The target was a bacterial MaoC-like domain-containing protein, and the designs were variants of a 93-residue minibinder. The site combined an exposed β-strand of the target with the neighbouring helices and loops.

Target sequence: MSVPSWTIGEGLGERELPPVHQEQLRKYAEAAGDHNPIHLTDGAAEEAGLPGVIAHGMLTVATMGLLFSPYLEHGYVKTFQSRFLGMVFPGDVLRVGGLATGVRATGEGHLYAFGVYARRGEDTVASGEVGFLVFDE

Starting binder sequence: MVTVTRKIGDELKVRVEFDETGKKDLKVTIEVTKKDGTREESLELLYKMFLAGLAVLQLDKPSIETLRKRGREVGKVFEELRREAEEEGREER

Predicted complex (target, then binder):
Amino acid sequence: MSVPSWTIGEGLGERELPPVHQEQLRKYAEAAGDHNPIHLTDGAAEEAGLPGVIAHGMLTVATMGLLFSPYLEHGYVKTFQSRFLGMVFPGDVLRVGGLATGVRATGEGHLYAFGVYARRGEDTVASGEVGFLVFDE
Amino acid sequence: MVTVTRKIGDELKVRVEFDETGKKDLKVTIEVTKKDGTREESLELLYKMFLAGLAVLQLDKPSIETLRKRGREVGKVFEELRREAEEEGREER
């Protein structure tokens, strides 16, 4: 694949993910070492004042990273800023997307800026700003 | 605004900012230094970023080697999720 480039306003292609499943939460917890019980049992979540089990906030943010997976042989995510805007529950279907907002030359290559989001229906549950560095040849 | 900044090895700088109103408007900023251009390293770096942010939020101090291992494992989880999304969600519609 040729080296990627984007113009300002160009989208990364929105992706709809499978519904959030409790098995995915358990796999993430094991892989990440994050066993906070509000992500594992309804009882613990309810004691914390939540309506039930919720997905890890960082898991939700990490789903926006999937937008950059196709380009990783040509560059890397150099910066990632994110905001947690809403809770995600088992059964929720998330769509992730992004839009190029800028580019600048650097000593390593071209640093592209993207605004990124994760949405459930019309609700944005996470948003971010990503700096993706594309290597010079 | 409450800010926590941590360097982890020579590879990662993590800054976490909390909204002073106490809401869950959490802002995590991670910057990496890349030493090798392989796709595998770029994937590991991506998920290492998120784990480093989590570690700072939890006041946890994992070693760089632990973060590398967990980054690889988390990377596998999300590559599986990406693959599943391409096969199911788009093909059916």

All structures and binding outcomes described here were computed, not measured.

In the starting model, strand 3 of the binder paired with target K78, F80 and S82 through backbone hydrogen bonds. Binder helix 1 ran alongside, from target L72 and Y76 at one end to target D34 and M58 at the other. Binder helix 2 covered a surface that included target Y28, A31, A32 and L66. Each trial made one substitution in the parent sequence, meaning the best binder up to that point, and was compared with it.

## Trial 1: L43F

L43F, in helix 1, was predicted to weaken binding and was not retained. The leucine had rested against target L72, whereas the phenylalanine variant could not be placed reliably on the target. A rigid aromatic ring may have fitted poorly in a space that suited leucine, although no dependable structure was available to show a clash.

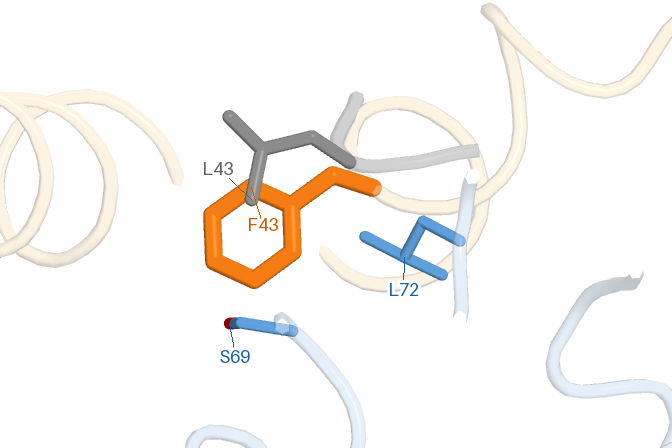
Binder substitution L43F, with the old side chain in gray, the new one in orange, and target S69 and L72 in blue. The close-ups each come from a single predicted structure, whose polar contacts are dashed; the text goes by what most predictions agree on, which may be fewer bonds.

## Trial 2: K34L

The loop substitution K34L was predicted to weaken binding greatly, and the parent sequence stood. The lysine had lain against target Y76 and F135; with leucine, the binder's position became uncertain. Lysine can lay its methylene chain on aromatic rings while keeping its charged tip in water, an arrangement that a shorter, branched side chain may have been unable to reproduce.

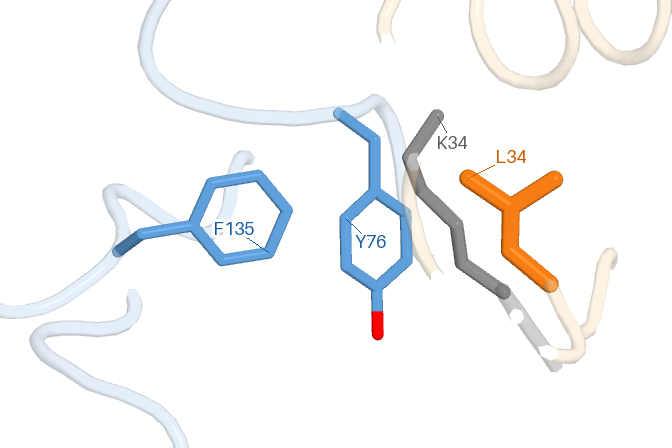
Binder substitution K34L beside target Y76 and F135.

## Trial 3: L81I

In helix 2, L81I was predicted to strengthen binding, and it entered the parent sequence. Leucine had contacted target P18 and L66, while isoleucine leaned on target Q24 instead. Elsewhere, binder Y47 lost its contact with target A62. Moving the branch point closer to the backbone changed the side chain's shape without changing its size, perhaps letting the helix settle differently, but the contacts alone did not explain the gain.

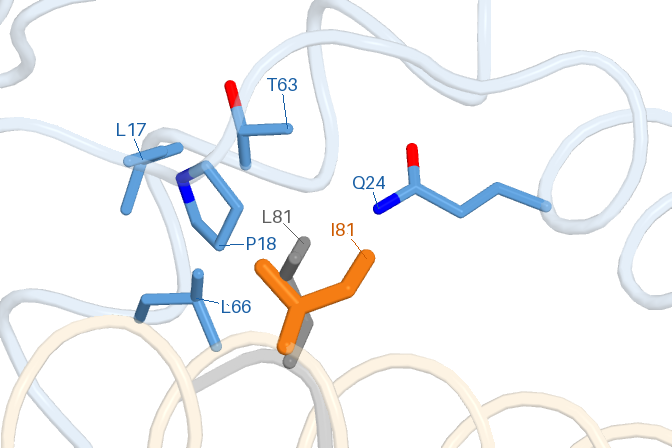
Binder substitution L81I with target L17, P18, Q24, T63 and L66.

## Trial 4: E31S

Predicted binding was essentially unchanged by E31S in strand 3, so glutamate was kept. It had rested on target T79, whereas the shorter serine only grazed target K78 and T79. Binder Q58 gained a hydrogen bond to target D34, and binder V32 lost one to target K78. These changes may have offset each other, or the glutamate side chain may have contributed little.

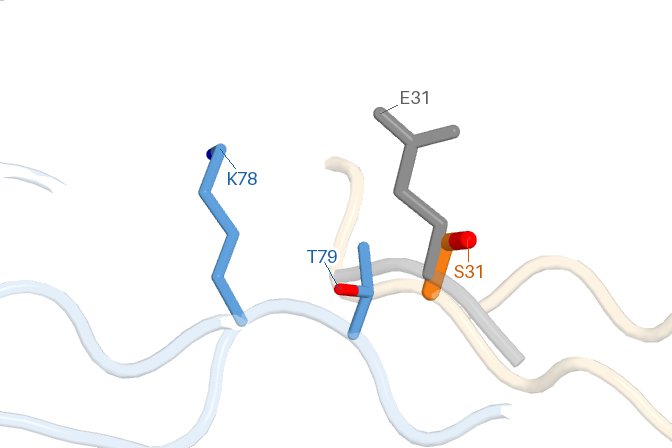
Binder substitution E31S next to target K78 and T79.

## Trial 5: V32W

V32W, also in strand 3, was predicted to weaken binding and was set aside. Tryptophan preserved the contact with target Y76 and the backbone pairing with target K78, but lost valine's packing against K78 and a further hydrogen bond to it. Binder S42 also lost its bond to the target G75 backbone, and binder L45 parted from target Y76. The bulky indole probably disturbed the junction where strand 3 and helix 1 met the target.

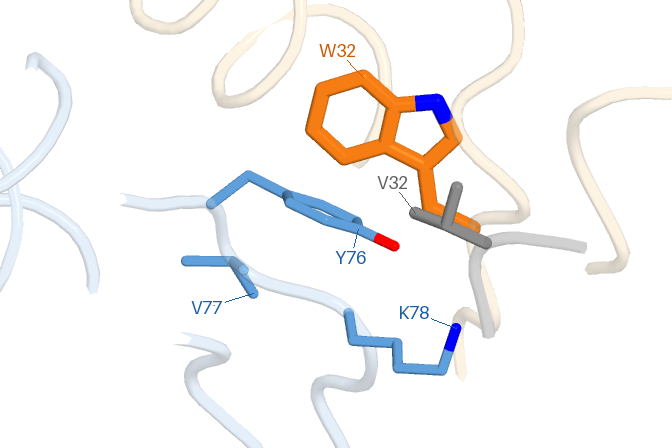
Binder substitution V32W alongside target Y76, V77 and K78.

## Trial 6: L57Y

Weaker binding was predicted for L57Y in helix 1, and leucine remained. It had made only glancing contact with target M58 and F84, and tyrosine found no consistent partner on the target. A contact gained between binder D25 and target R83 did not compensate. The larger, more polar ring may have suited this nonpolar patch poorly, though such light contacts offered limited evidence.

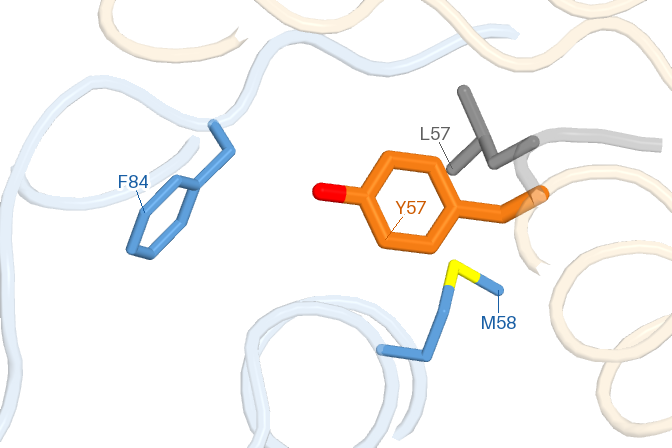
Binder substitution L57Y with target M58 and F84.

## Trial 7: F78V

F78V in helix 2 left predicted binding about the same and was not adopted. Phenylalanine had spanned target Y28, L59, A62, T63 and L66, of which valine reached only L66. However, binder V77 now met target Y28, binder I81 met target P18, and binder R82 met target L66. Neighbouring residues thus appeared to make up for the missing ring.

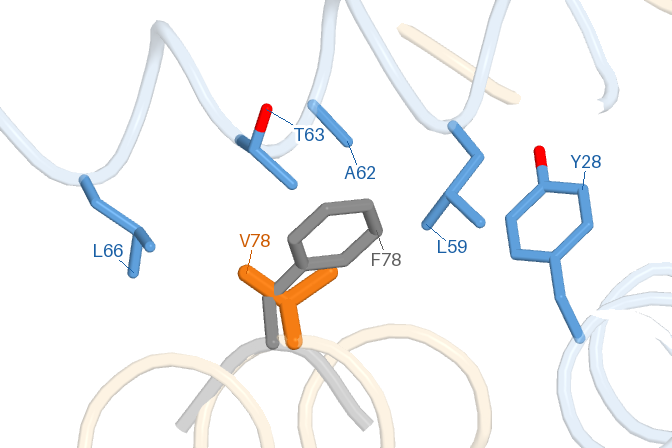
Binder substitution F78V among target Y28, L59, A62, T63 and L66.

## Trial 8: L54H

The helix 1 substitution L54H was predicted to strengthen binding and was carried forward with L81I. Leucine had placed a nonpolar side chain against the acidic target D34. Histidine formed hydrogen bonds to target Y28 and D34, and fitted against both of them as well as target H56 and M58. Its ring nitrogens probably satisfied polar groups that leucine could only cover.

Elsewhere, binder R39 gained a contact with target F135 and a salt bridge to target E137, and binder L57 settled against target F84. Binder V32 lost a hydrogen bond to target K78, and binder L46 lost contact with target G65.

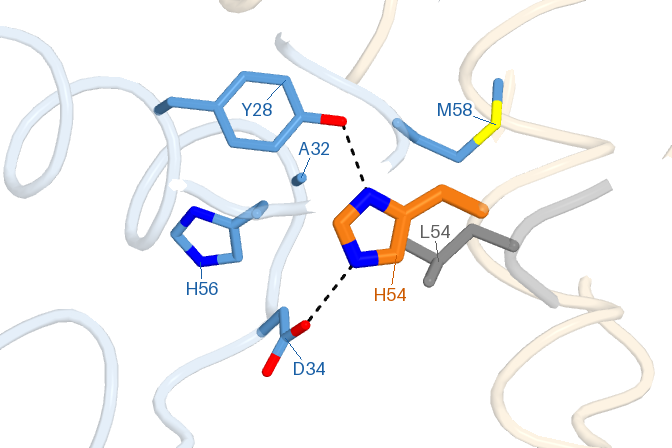
Binder substitution L54H with target Y28, A32, D34, H56 and M58.

## Trial 9: R82F

R82F in helix 2 made no appreciable difference to predicted binding, and arginine stayed. It had only brushed target L66 and S69, whereas phenylalanine lay against target R15, L17, T63 and L66. Binder F50 also gained a contact with target L66. The contacts did not explain why this broader packing brought no benefit.

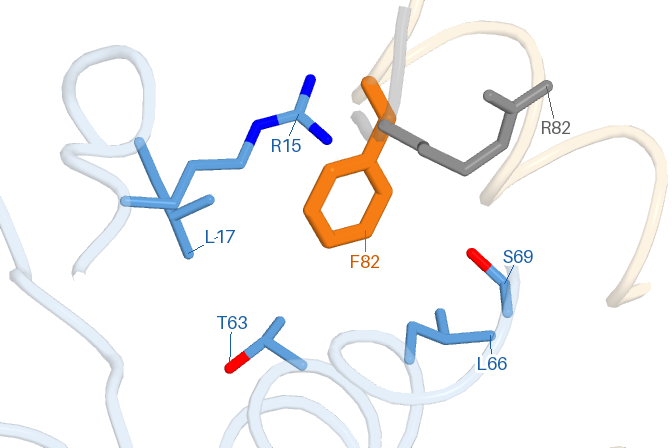
Binder substitution R82F near target R15, L17, T63, L66 and S69.

## Trial 10: E73F

With E73F in binder helix 2, binding was predicted to stay level, and the parent sequence was unchanged. Glutamate and phenylalanine both touched target A31. The ring found no additional partner, which suggested that this position offered little extra nonpolar surface to bury.

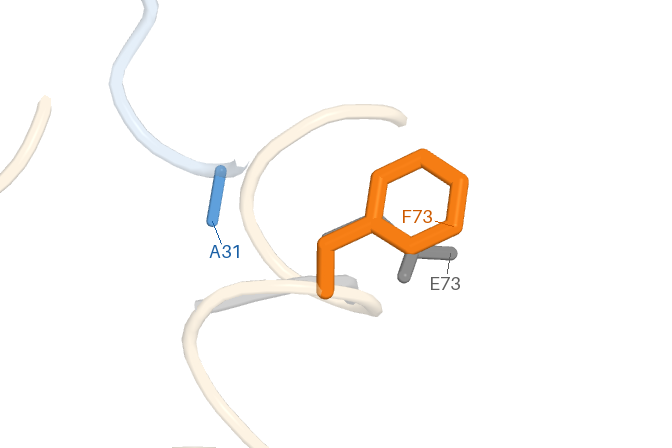
Binder substitution E73F beside target A31.

## Trial 11: R70M

R70M in helix 2 was predicted neither to strengthen nor to weaken binding, and was not kept. Methionine preserved the contact with target A32 but lacked arginine's hydrogen bond to that residue's backbone. The bond between binder Q58 and target D34 also disappeared. These bonds may have added little, as is common when water can replace a polar partner.

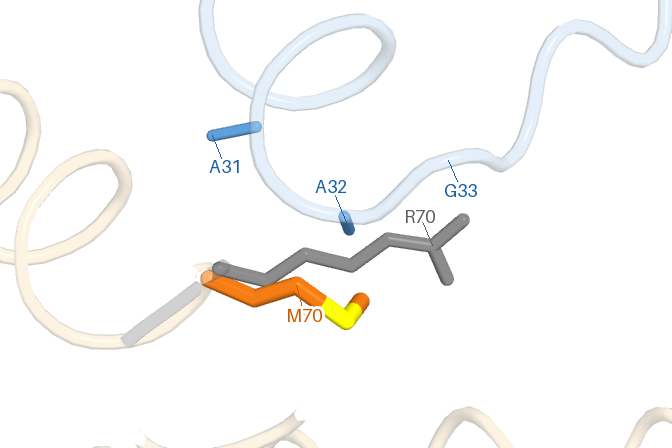
Binder substitution R70M with target A31, A32 and G33.

## Trial 12: K27L

In binder strand 3, K27L had little effect on predicted binding, so lysine was retained. Both side chains lay against target Q81 and R83. Leucine removed a positive charge from the vicinity of target R83, but also gave up the hydrogen bond to target Q81. Relief of repulsion and loss of the bond may have roughly cancelled.

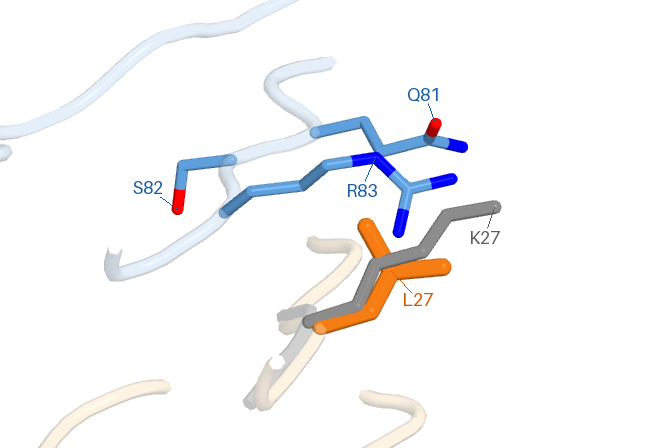
Binder substitution K27L alongside target Q81, S82 and R83.

## Trial 13: G37V

Stronger binding was predicted for G37V, in the loop before helix 1, and it joined L81I and L54H in the parent sequence. Glycine had scarcely reached target F135, whereas valine sat against target Y76, a contact that binder K35 gave up. Binder S42 gained a hydrogen bond to the target L72 backbone, and binder V77 met target Y28. Valine plausibly provided a compact nonpolar cover for the target Y76 ring, and may also have restrained the loop.

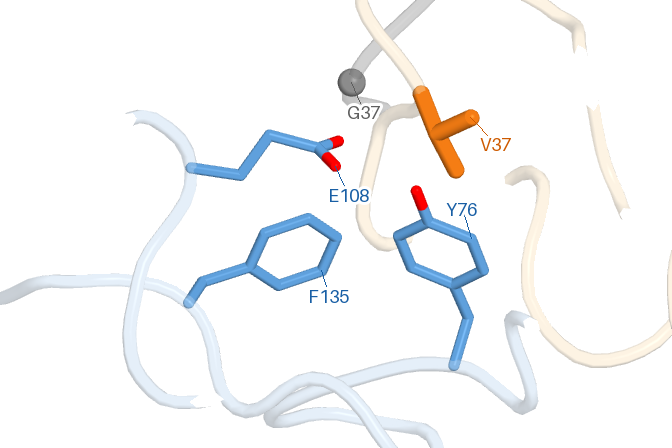
Binder substitution G37V with target Y76, E108 and F135.

## Trial 14: V32I

V32I in strand 3 was neutral for predicted binding and was not carried forward. Like valine, isoleucine contacted target Y76 and K78 and paired with the K78 backbone. A distant like-charge approach between binder E92 and target E16 disappeared. Together with V32W, the result suggested room for a slightly larger β-branched residue, but not for a bulky indole.

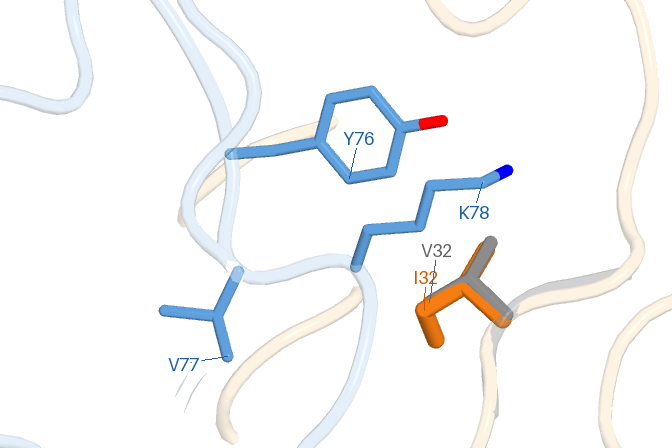
Binder substitution V32I next to target Y76, V77 and K78.

## Trial 15: E88R

The charge reversal E88R in helix 2 left predicted binding much as it was, and glutamate remained. It had sat near the similarly charged target E16, whereas arginine formed a salt bridge with that residue and touched target P18. Ion pairs at the rim of an interface are often screened by water, which may explain why the better charge match brought no clear gain.

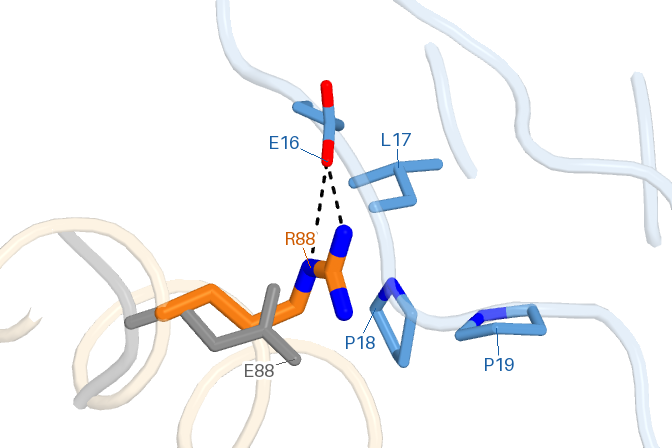
Binder substitution E88R with target E16, L17, P18 and P19.

## Trial 16: F78L

No clear change in binding was predicted for F78L in helix 2, and phenylalanine was kept. In this parent sequence it contacted target Y28, L59 and A62, while leucine reached only A62. Binder F50 gained a contact with target V61, and binder E92 no longer lay close to target E16. As with F78V, a smaller hydrophobic residue appeared sufficient.

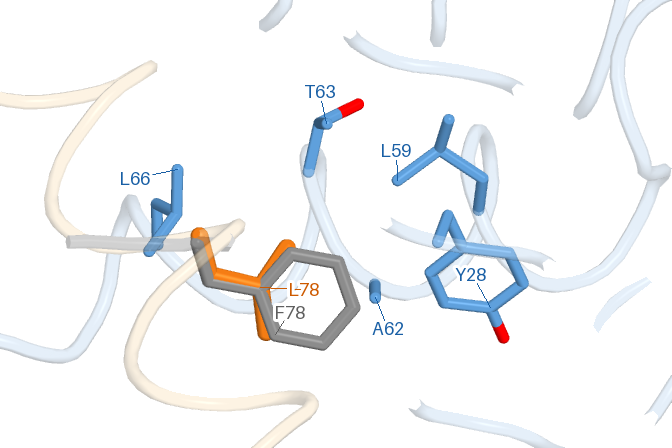
Binder substitution F78L among target Y28, L59, A62, T63 and L66.

## Trial 17: S42K

S42K in helix 1 was predicted to weaken binding and was rejected. Serine had hydrogen-bonded to the backbone of target L72 and G75 while nestling against target L72 and Y76. Lysine bonded to the backbone of target L72 and E73 and extended its packing to target G75 and F135. However, binder R39 lost its salt bridge to target E137, and binder V74 lost contact with target A32. The long, cationic side chain may have displaced nearby binder R39, at a cost that separating binder E92 from target E16 did not repay.

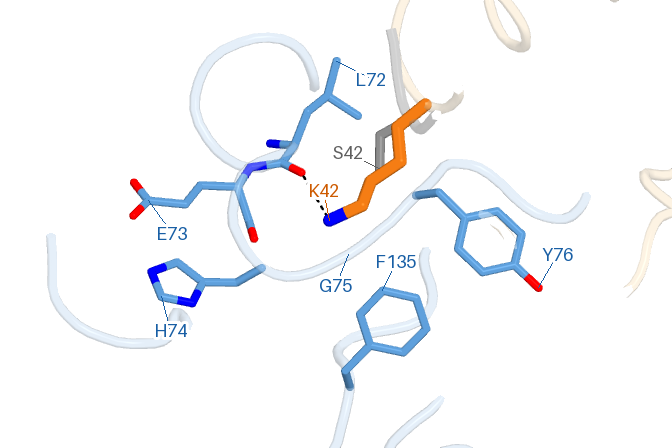
Binder substitution S42K with target L72, E73, H74, G75, Y76 and F135.

## Trial 18: L51Y

L51Y in helix 1 was predicted to strengthen binding and was retained. Both leucine and tyrosine rested on target A32. Elsewhere, binder E88 gained a contact with target P18, and binder F50 lost one with target F80. The flat ring may have covered the small alanine more fully, but the contacts gave no clear explanation.

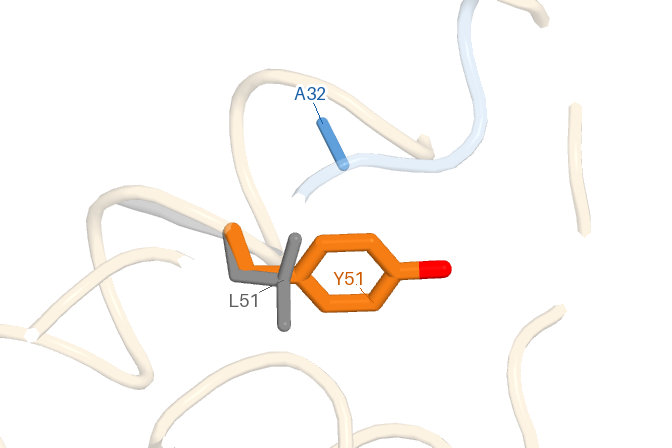
Binder substitution L51Y beside target A32.

## Final design

The best design combined L51Y with G37V, L54H and L81I. It was predicted to bind far more strongly than the starting sequence, and its interface was modelled with confidence.

Final binder sequence: MVTVTRKIGDELKVRVEFDETGKKDLKVTIEVTKKDVTREESLELLYKMFYAGHAVLQLDKPSIETLRKRGREVGKVFEEIRREAEEEGREER

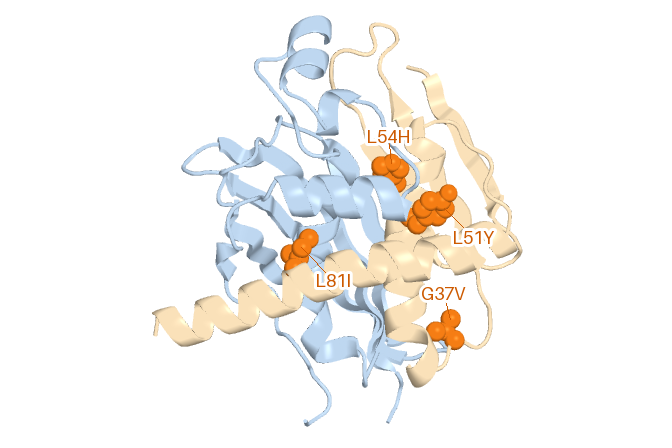
The whole final complex, with the target in pale blue, the binder in pale orange, and side chains that differ from the start as orange spheres.

## What the predictions favored

The favored binder extended the target's β-sheet, pairing the backbones of binder L26, V28, I30 and V32 with target F84, S82, F80 and K78, respectively. Binder L43, L46, M49, F50 and L57 formed a nonpolar face beside this strand, and binder V74, V77 and F78 gathered around target Y28. Several of these positions were never varied, so their roles rested on modelled contacts alone.

Among the side chains compared, the predictions favored histidine at binder position 54, where it could hydrogen-bond to target Y28 and D34, along with tyrosine at 51 over target A32 and isoleucine at 81 near target Q24. Around target L72 and Y76, they favored compact binder residues: valine at 37, valine or isoleucine at 32, and serine at 42 to engage the target backbone.

The predictions disfavored the aromatic replacements tried at binder positions 32, 43 and 57, lysine at 42 and, most strongly, leucine in place of binder K34. Binder positions 27, 31, 70, 73, 78, 82 and 88 tolerated the substitutions tried without benefiting from them. Added packing or a new salt bridge was therefore not enough in itself, and predicted binding appeared to depend more on matching each side chain's shape and polarity to the surface it faced.